Fitting an Antibody to a TfoX Domain

The surface this antibody covers runs along a helix rich in charged side chains, through a short loop and onto a strand. It belongs to a TfoX N-terminal domain-containing protein from Actinomycetes, and the binder is an Fv, a pair of heavy and light variable domains.

Target sequence: MTARVAPDPAQAELLDRLRSALEDRHPREVRMFGGISFMIDGRMIAAARRHGELLLRIDPANSERLLGEPFAQPARMGPSRTMERSWIAVNPEGLTGQRLIEWLAQALSFHAAQASLREQHSPVEQ

Starting binder: VH: EVQLVESGGGLVQPKGSLKLSCAASGFTFSYNSMNWVRQAPGKGLEWVARIRAEVKSYVTYYADSVKDRFTISRDDSQSMLYLQMNNLKTEDTAMYYCVRMGWEYWGQGTSVTVSS VL: DIQMTQSPASLSASVGETVTITCRASGNIKNVLAWFQQKQGKSPQLLVYNGNTLEDGVPSRFSGSGSGTQYSLKINSLQPEDFGSYYCQHNYQFPWTFGGGTKLEIK

This is the structural model for those sequences.
Amino acid sequence: MTARVAPDPAQAELLDRLRSALEDRHPREVRMFGGISFMIDGRMIAAARRHGELLLRIDPANSERLLGEPFAQPARMGPSRTMERSWIAVNPEGLTGQRLIEWLAQALSFHAAQASLREQHSPVEQ
Amino acid sequence: EVQLVESGGGLVQPKGSLKLSCAASGFTFSYNSMNWVRQAPGKGLEWVARIRAEVKSYVTYYADSVKDRFTISRDDSQSMLYLQMNNLKTEDTAMYYCVRMGWEYWGQGTSVTVSS
Amino acid sequence: DIQMTQSPASLSASVGETVTITCRASGNIKNVLAWFQQKQGKSPQLLVYNGNTLEDGVPSRFSGSGSGTQYSLKINSLQPEDFGSYYCQHNYQFPWTFGGGTKLEIK
Repeated sequence: MTARVAPDPAQAELLDRLRSALEDRHPREVRMFGGISFMIDGRMIAAARRHGELLLRIDPANSERLLGEPFAQPARMGPSRTMERSWIAVNPEGLTGQRLIEWLAQALSFHAAQASLREQHSPVEQ
Repeated sequence: EVQLVESGGGLVQPKGSLKLSCAASGFTFSYNSMNWVRQAPGKGLEWVARIRAEVKSYVTYYADSVKDRFTISRDDSQSMLYLQMNNLKTEDTAMYYCVRMGWEYWGQGTSVTVSS
Repeated sequence: DIQMTQSPASLSASVGETVTITCRASGNIKNVLAWFQQKQGKSPQLLVYNGNTLEDGVPSRFSGSGSGTQYSLKINSLQPEDFGSYYCQHNYQFPWTFGGGTKLEIK
């Protein structure tokens, strides 16, 4: 009998915060990108990774500015692969207080812009 | 382990008041919207009230059946959810459950009987 | 307000049978629907959320399906521990209403 992997306490805390912040958007939770991803209208907004790391999908035009924030870094898929510019990872130290909400606003703004472009017949970002 | 423990139920006369409590543990209470759900004897489930987390400015919602008579509140520092029930009616007789957002964790319930 | 109409109100079935319980919403709830099981004297337990996603630890003989306004809970190979009451609930928008319930009795 295989023992279940115990929940990561920092990941569980971040999940709770994301669920509360996104409650009205009715996200679907899917295991992907090394964590639990929150999908809205079939597109990923954010994920809670192990050790409480937040993965975000943001407007790549803002990538350089956002990577200048403390505890933010280019997102990685495993130890050796960097994801595209749309993806930023933020350590738990960068998510205290209102900072989680500020980061989610970047992801939700990008998501809204992509939804507008899809209504014009062509989604342009992923 | 997530636990929700309700208390404060009992027998009360019509037009009386009662305050229910729910003690939460095993998760960060302040990050979670919370609900009260009730079930009259032999009847189905009825959602009663919801209070949002701080990120949503603690906005409250009430079922029409209890609006203006019941008040949901929370104390995040003590991980407590409350339901103040005023002007009670016999149709408020029910088991009252504390329920976390996501609906996977329910307390055991506290019984309220409104009877002359 | 979105109302949930659940059917049947009661159901008798034998161990090993397959049963289906349905819920109809008075408006589109976009799969934001949960199913609960309640055994007598116990708190409700979440079985399915988002229309078709099984909660961890729920046996695979349970399945949810549907879209829009029509949703179903299916129980394959009914076991003695499955009897009790079942409720649907939408979580789409205020107010968050439950269906009237289905009492499942084992013959």

Binder residues carry H: or L: for the heavy or light chain, and unprefixed residues are the target's. Numbering is sequential along each chain. Every structure and outcome here is a computed prediction, not a laboratory measurement. Each step makes its swaps in the current lead, the best design so far.

1. Problem: What does H:Tyr31Leu/L:Asn91Tyr do to predicted affinity? Solution: It lowers it sharply. In CDR-H1, H:Tyr31 lies against Glu13, Asp16 and Arg17 and hydrogen-bonds to Glu13, while L:Asn91 only grazes His26. Leucine lacks the ring and hydroxyl, and tyrosine adds bulk near His26. Either could matter, but the variant cannot be placed reliably.

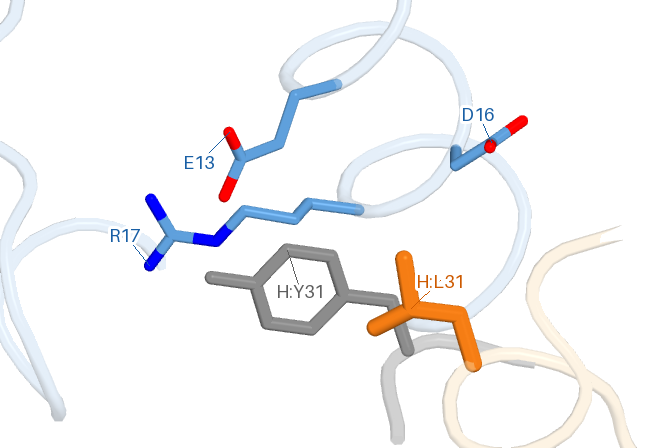
H:Tyr31Leu beside Glu13, Asp16 and Arg17, with the old side chain gray, the new one orange and target residues blue. Only one of the repeated predictions is pictured each time, with dashes for its possible hydrogen bonds; only those that persist from model to model count as bonds in the text.

2. Problem: Is predicted binding diminished by H:Arg52Met/L:Tyr92His? Solution: Yes, greatly. H:Arg52 in CDR-H2 forms salt bridges with Glu23 and Asp24, and L:Tyr92 in CDR-L3 rests on His26 with a backbone hydrogen bond. No dependable complex emerges, and the two swaps' effects cannot be separated.

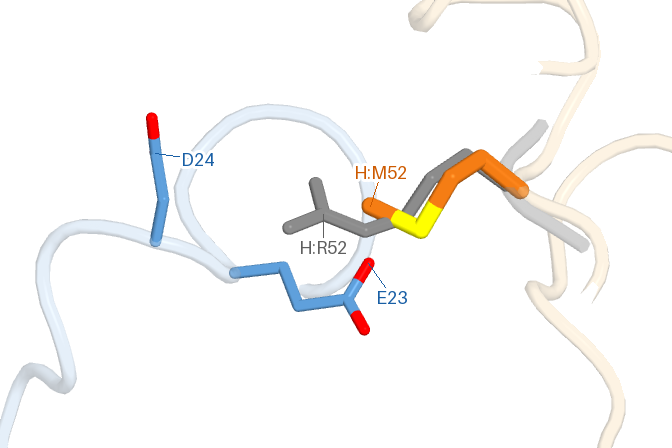
H:Arg52Met near Glu23 and Asp24.

3. Problem: Imagine a version differing only by H:Ser33Asp/L:Tyr92Asn. How would its affinity compare? Solution: It is predicted to be lower. H:Ser33 hydrogen-bonds to Glu23, so aspartate there may meet a repelling charge, and asparagine offers His26 no ring. Both are inferences, since the variant's position is uncertain.

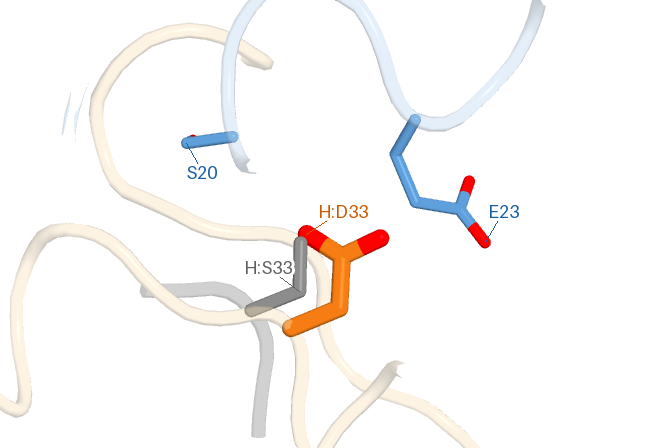
H:Ser33Asp with Ser20 and Glu23.

4. Problem: True or false: H:Arg52Tyr/L:Val32His would favor binding. Solution: False; it is predicted to disfavor it strongly. Rings replace both the arginine facing Glu23 and Asp24 and the compact CDR-L1 valine against His26. Crowding is possible, though there is no trustworthy structure to show it.

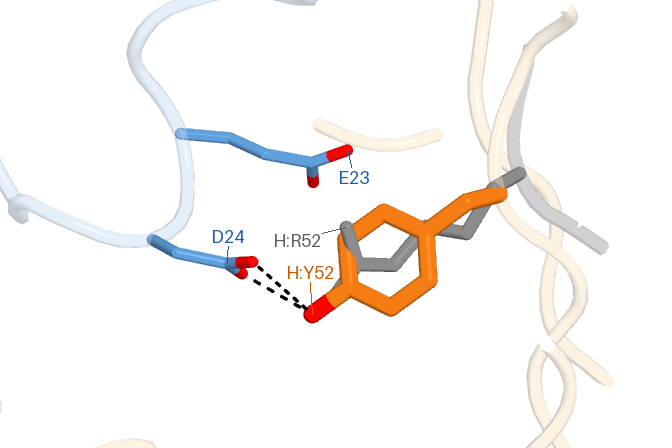
H:Arg52Tyr near Glu23 and Asp24.

5. Problem: If the L:Asn52Asp variant were built, would it beat the current lead? Solution: Yes, by prediction. This CDR-L2 asparagine only brushes Arg28, whereas aspartate forms a salt bridge with it. The shape hardly changes, so the added charge probably explains the gain. This becomes the current lead.

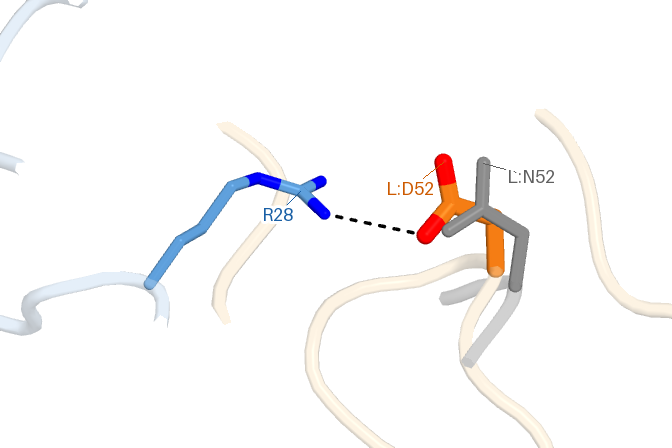
L:Asn52Asp beside Arg28.

6. Problem: Does H:Lys56Arg/L:Val32Met/L:Asp52Arg hurt or help? Solution: It hurts predicted binding badly. In the current lead, H:Lys56 bonds to the Ala21 backbone and pairs with Asp24, L:Val32 touches His26, and L:Asp52 pairs with Arg28. The variant finds no clear fit. Arginine facing Arg28 is a natural suspect, but the two other enlarged side chains could contribute.

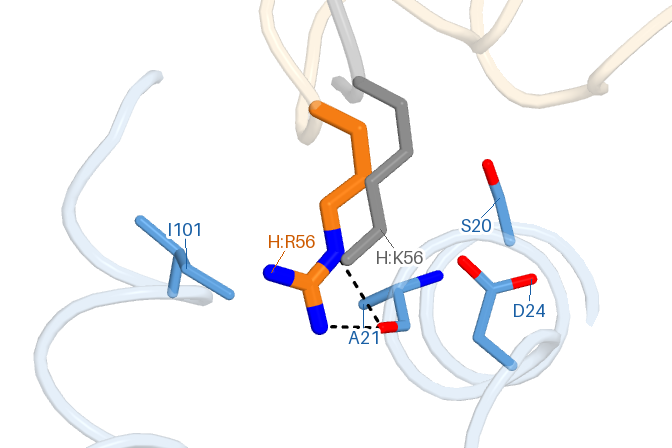
H:Lys56Arg among Ser20, Ala21, Asp24 and Ile101.

7. Problem: What does H:Met101Leu do to affinity? Solution: Nothing meaningful; predicted affinity holds steady. The CDR-H3 methionine lies across Arg19, Ser20 and Glu23, while leucine keeps only Glu23. Meanwhile H:Arg52 settles against Glu23, and H:Thr28 replaces H:Tyr31 in bonding to Glu13, so gains may offset losses. The current lead stays.

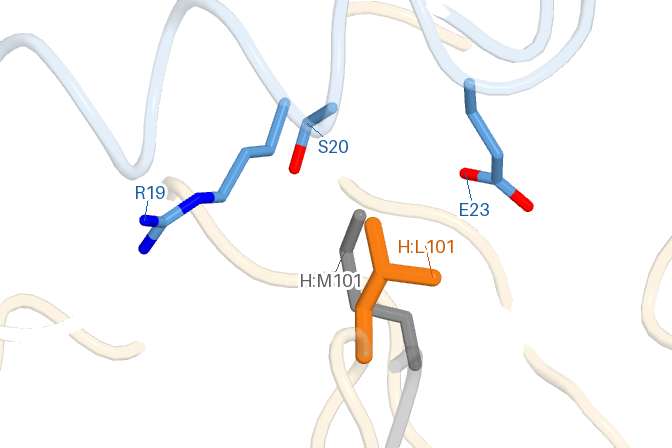
H:Met101Leu with Arg19, Ser20 and Glu23.

8. Problem: Is binding diminished by H:Tyr31Phe/L:Glu55Gln? Solution: No, it is predicted to be about the same. Phenylalanine gives up the hydrogen bonds to Glu13 and Ser20 but still covers Glu13, Asp16 and Arg17, suggesting the hydroxyl is dispensable. Neither residue at L:55 makes lasting contact. The swaps are not kept.

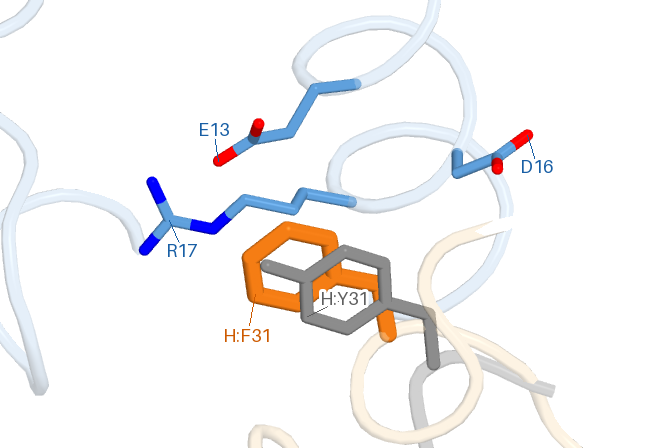
H:Tyr31Phe against Glu13, Asp16 and Arg17.

9. Problem: How would a version with H:Tyr31Lys/L:Val32Leu compare? Solution: Its predicted affinity is far lower. Lysine might suit Glu13 and Asp16, but it removes the ring and brings positive charge toward Arg17. Leucine adds bulk by His26. With no credible docking, the cause stays open.

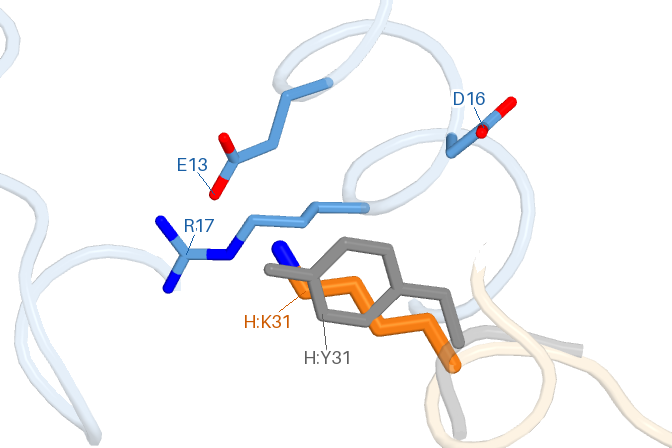
H:Tyr31Lys, laid onto the earlier design's pose, near Glu13, Asp16 and Arg17.

10. Problem: True or false: H:Tyr31Glu/L:Asp52Thr would favor binding. Solution: False; predicted binding is roughly unaffected. Glutamate lies along Asp16 and Arg17 and forms a salt bridge with Arg17, though it nears the like-charged Glu13. Threonine drops the Arg28 bridge. The binder shifts, H:Arg52 gaining a bond to the Ser20 backbone and L:Asn50 losing its bond to Arg28. These trades may cancel, and the current lead stays.

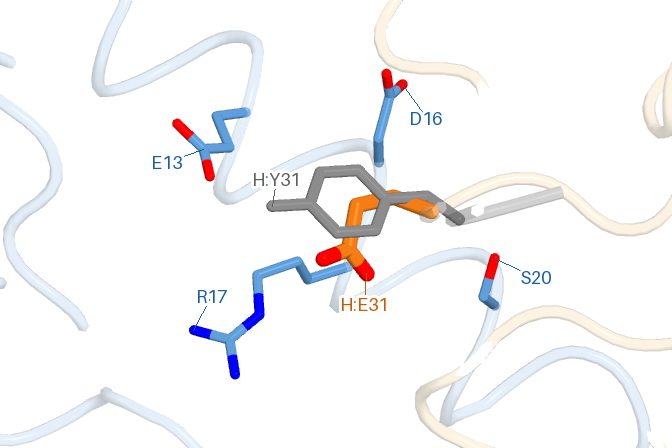
H:Tyr31Glu with Glu13, Asp16, Arg17 and Ser20.

11. Problem: Would H:Arg52Val/L:Asn31Pro beat the current lead? Solution: Probably not; it is predicted to fall far short. Valine cannot bridge to Glu23 and Asp24. L:Asn31 hardly reaches Arg28, but proline could reshape its loop, which also holds L:Val32. The modelled complex is too uncertain to assign blame.

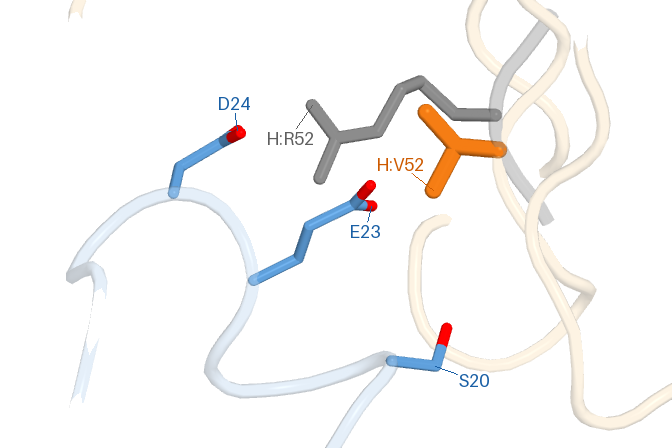
H:Arg52Val near Ser20, Glu23 and Asp24.

12. Problem: Does H:Arg52Leu/H:Met101Gln hurt or help? Solution: It helps predicted binding greatly. Leucine surrenders both salt bridges and just skims Glu23, so H:Arg52 is not essential. Glutamine trades methionine's broad contact for a hydrogen bond to the Asp16 backbone, still touching Ser20, while H:Tyr31 loses its Glu13 bond and Asp16 contact. The new bond may anchor CDR-H3, but neither swap is tested alone. Both enter the current lead.

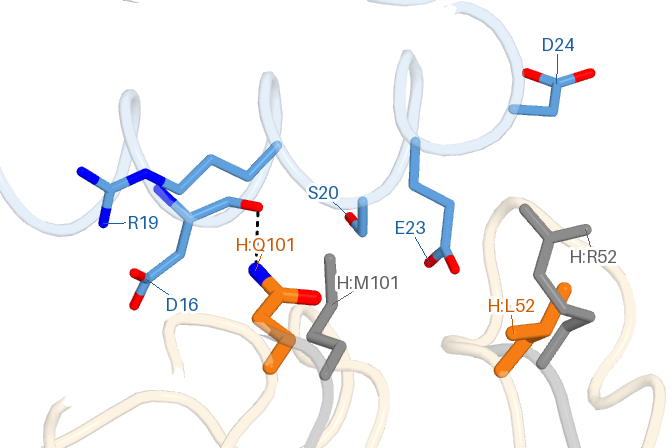
H:Met101Gln and H:Arg52Leu with Asp16, Arg19, Ser20, Glu23 and Asp24.

13. Problem: What does H:Tyr31Thr/H:Val55Leu/L:Asn50Leu do to predicted affinity? Solution: It lowers it steeply. Threonine touches only Asp16, abandoning Glu13, Arg17 and Ser20. H:Leu55 keeps Ala21 and Ile101 but loses Ser20, while L:Leu50 preserves its Arg28 contacts. The binder moves, parting H:Asn32 from Asp16 and loosening H:Lys56 from Ala21. New light-chain bonds to His26 and Arg28 apparently cannot offset the poorer fit along the helix.

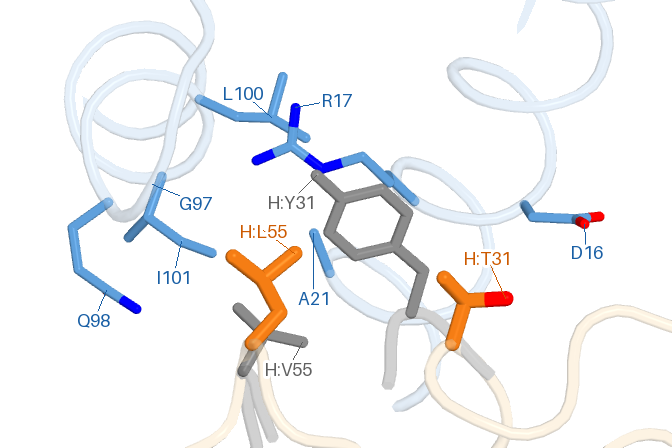
H:Val55Leu and H:Tyr31Thr with Asp16, Arg17, Ala21 and Ile101 among the target residues drawn.

14. Problem: Is predicted binding diminished by H:Gln101Leu/L:Tyr92Lys? Solution: Yes, severely. Leucine covers Arg19, Ser20 and Glu23, but its nonpolar side chain cannot bond to the Asp16 backbone. Lysine keeps the backbone bond to His26 without the ring's packing, and H:Lys56 loses its Ala21 bond. Lost hydrogen bonds and lost packing may both count.

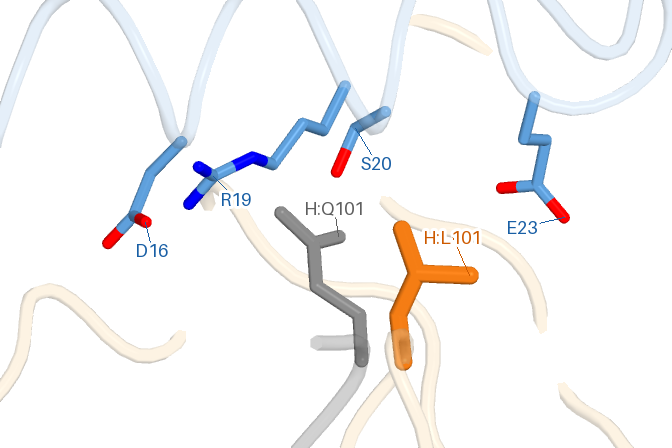
H:Gln101Leu with Asp16, Arg19, Ser20 and Glu23.

15. Problem: How would a version with H:Phe29Leu/H:Gly102Arg/L:Trp96Leu compare? Solution: Its predicted affinity is higher. H:29 and L:96 make no lasting target contact before or after. Where glycine touched nothing, H:Arg102 lies against Arg19 despite their like charges. Arginines can stack, but these contacts do not clearly explain the gain. All three swaps are carried forward.

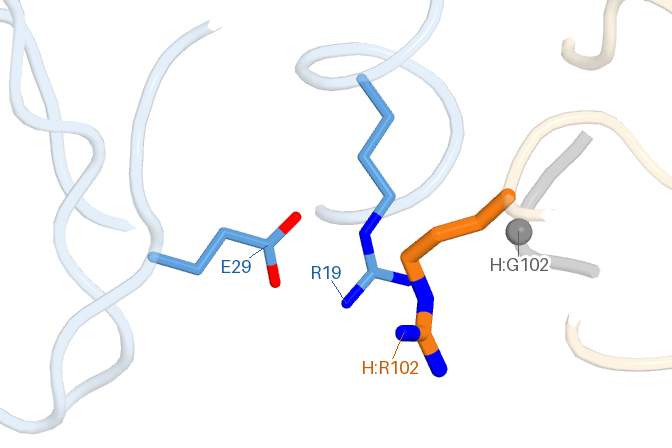
H:Gly102Arg near Arg19 and Glu29.

16. Problem: True or false: H:Lys56Tyr would favor binding. Solution: False; it is predicted to disfavor it heavily. Lysine rests on Ala21, bonds to its backbone and pairs with Asp24. With tyrosine, no convincing complex forms. This lone swap suggests that the site needs a slender, positively charged side chain.

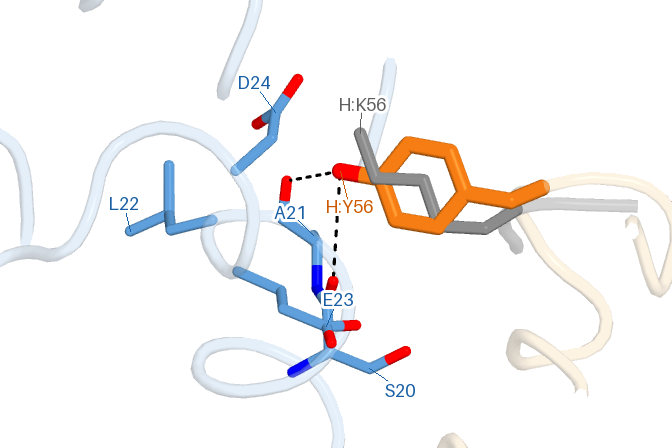
H:Lys56Tyr with Ser20, Ala21, Leu22, Glu23 and Asp24.

The best design comes from step 15 and combines H:Phe29Leu/H:Arg52Leu/H:Met101Gln/H:Gly102Arg with L:Asn52Asp/L:Trp96Leu. It is predicted to bind far better than the start, with a confidently modelled interface.

Final binder: VH: EVQLVESGGGLVQPKGSLKLSCAASGFTLSYNSMNWVRQAPGKGLEWVARILAEVKSYVTYYADSVKDRFTISRDDSQSMLYLQMNNLKTEDTAMYYCVRQRWEYWGQGTSVTVSS VL: DIQMTQSPASLSASVGETVTITCRASGNIKNVLAWFQQKQGKSPQLLVYNGDTLEDGVPSRFSGSGSGTQYSLKINSLQPEDFGSYYCQHNYQFPLTFGGGTKLEIK

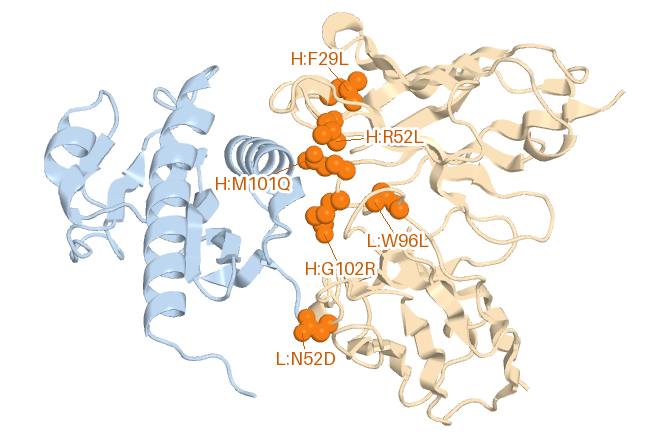
The final complex, with the target pale blue, the binder pale orange and side chains that differ from the start as orange spheres.

What does this target want? Along the helix, the predictions favor hydrogen-bonding and positive partners for its acids: H:Thr28 for Glu13, H:Asn32 and H:Arg100 for Asp16, H:Ser33 and H:Arg50 for Glu23, and H:Lys56 for Asp24. The favored design also has glutamine at H:101 reaching the Asp16 backbone, a compact H:Val55 against Ser20, Ala21 and Ile101, and a ring at H:31 over Arg17, where glutamate also appears tolerated.

Beyond the helix, the predictions favor acids facing the strand's arginines, L:Asp52 at Arg28 and L:Asp56 at Arg31, with L:Val32 and L:Tyr92 around His26. The clearest swap to avoid is tyrosine at H:56. Enlarging L:Val32, replacing L:Tyr92, and putting like charges at H:33 or L:52 also fare poorly in prediction, though only ever alongside other swaps.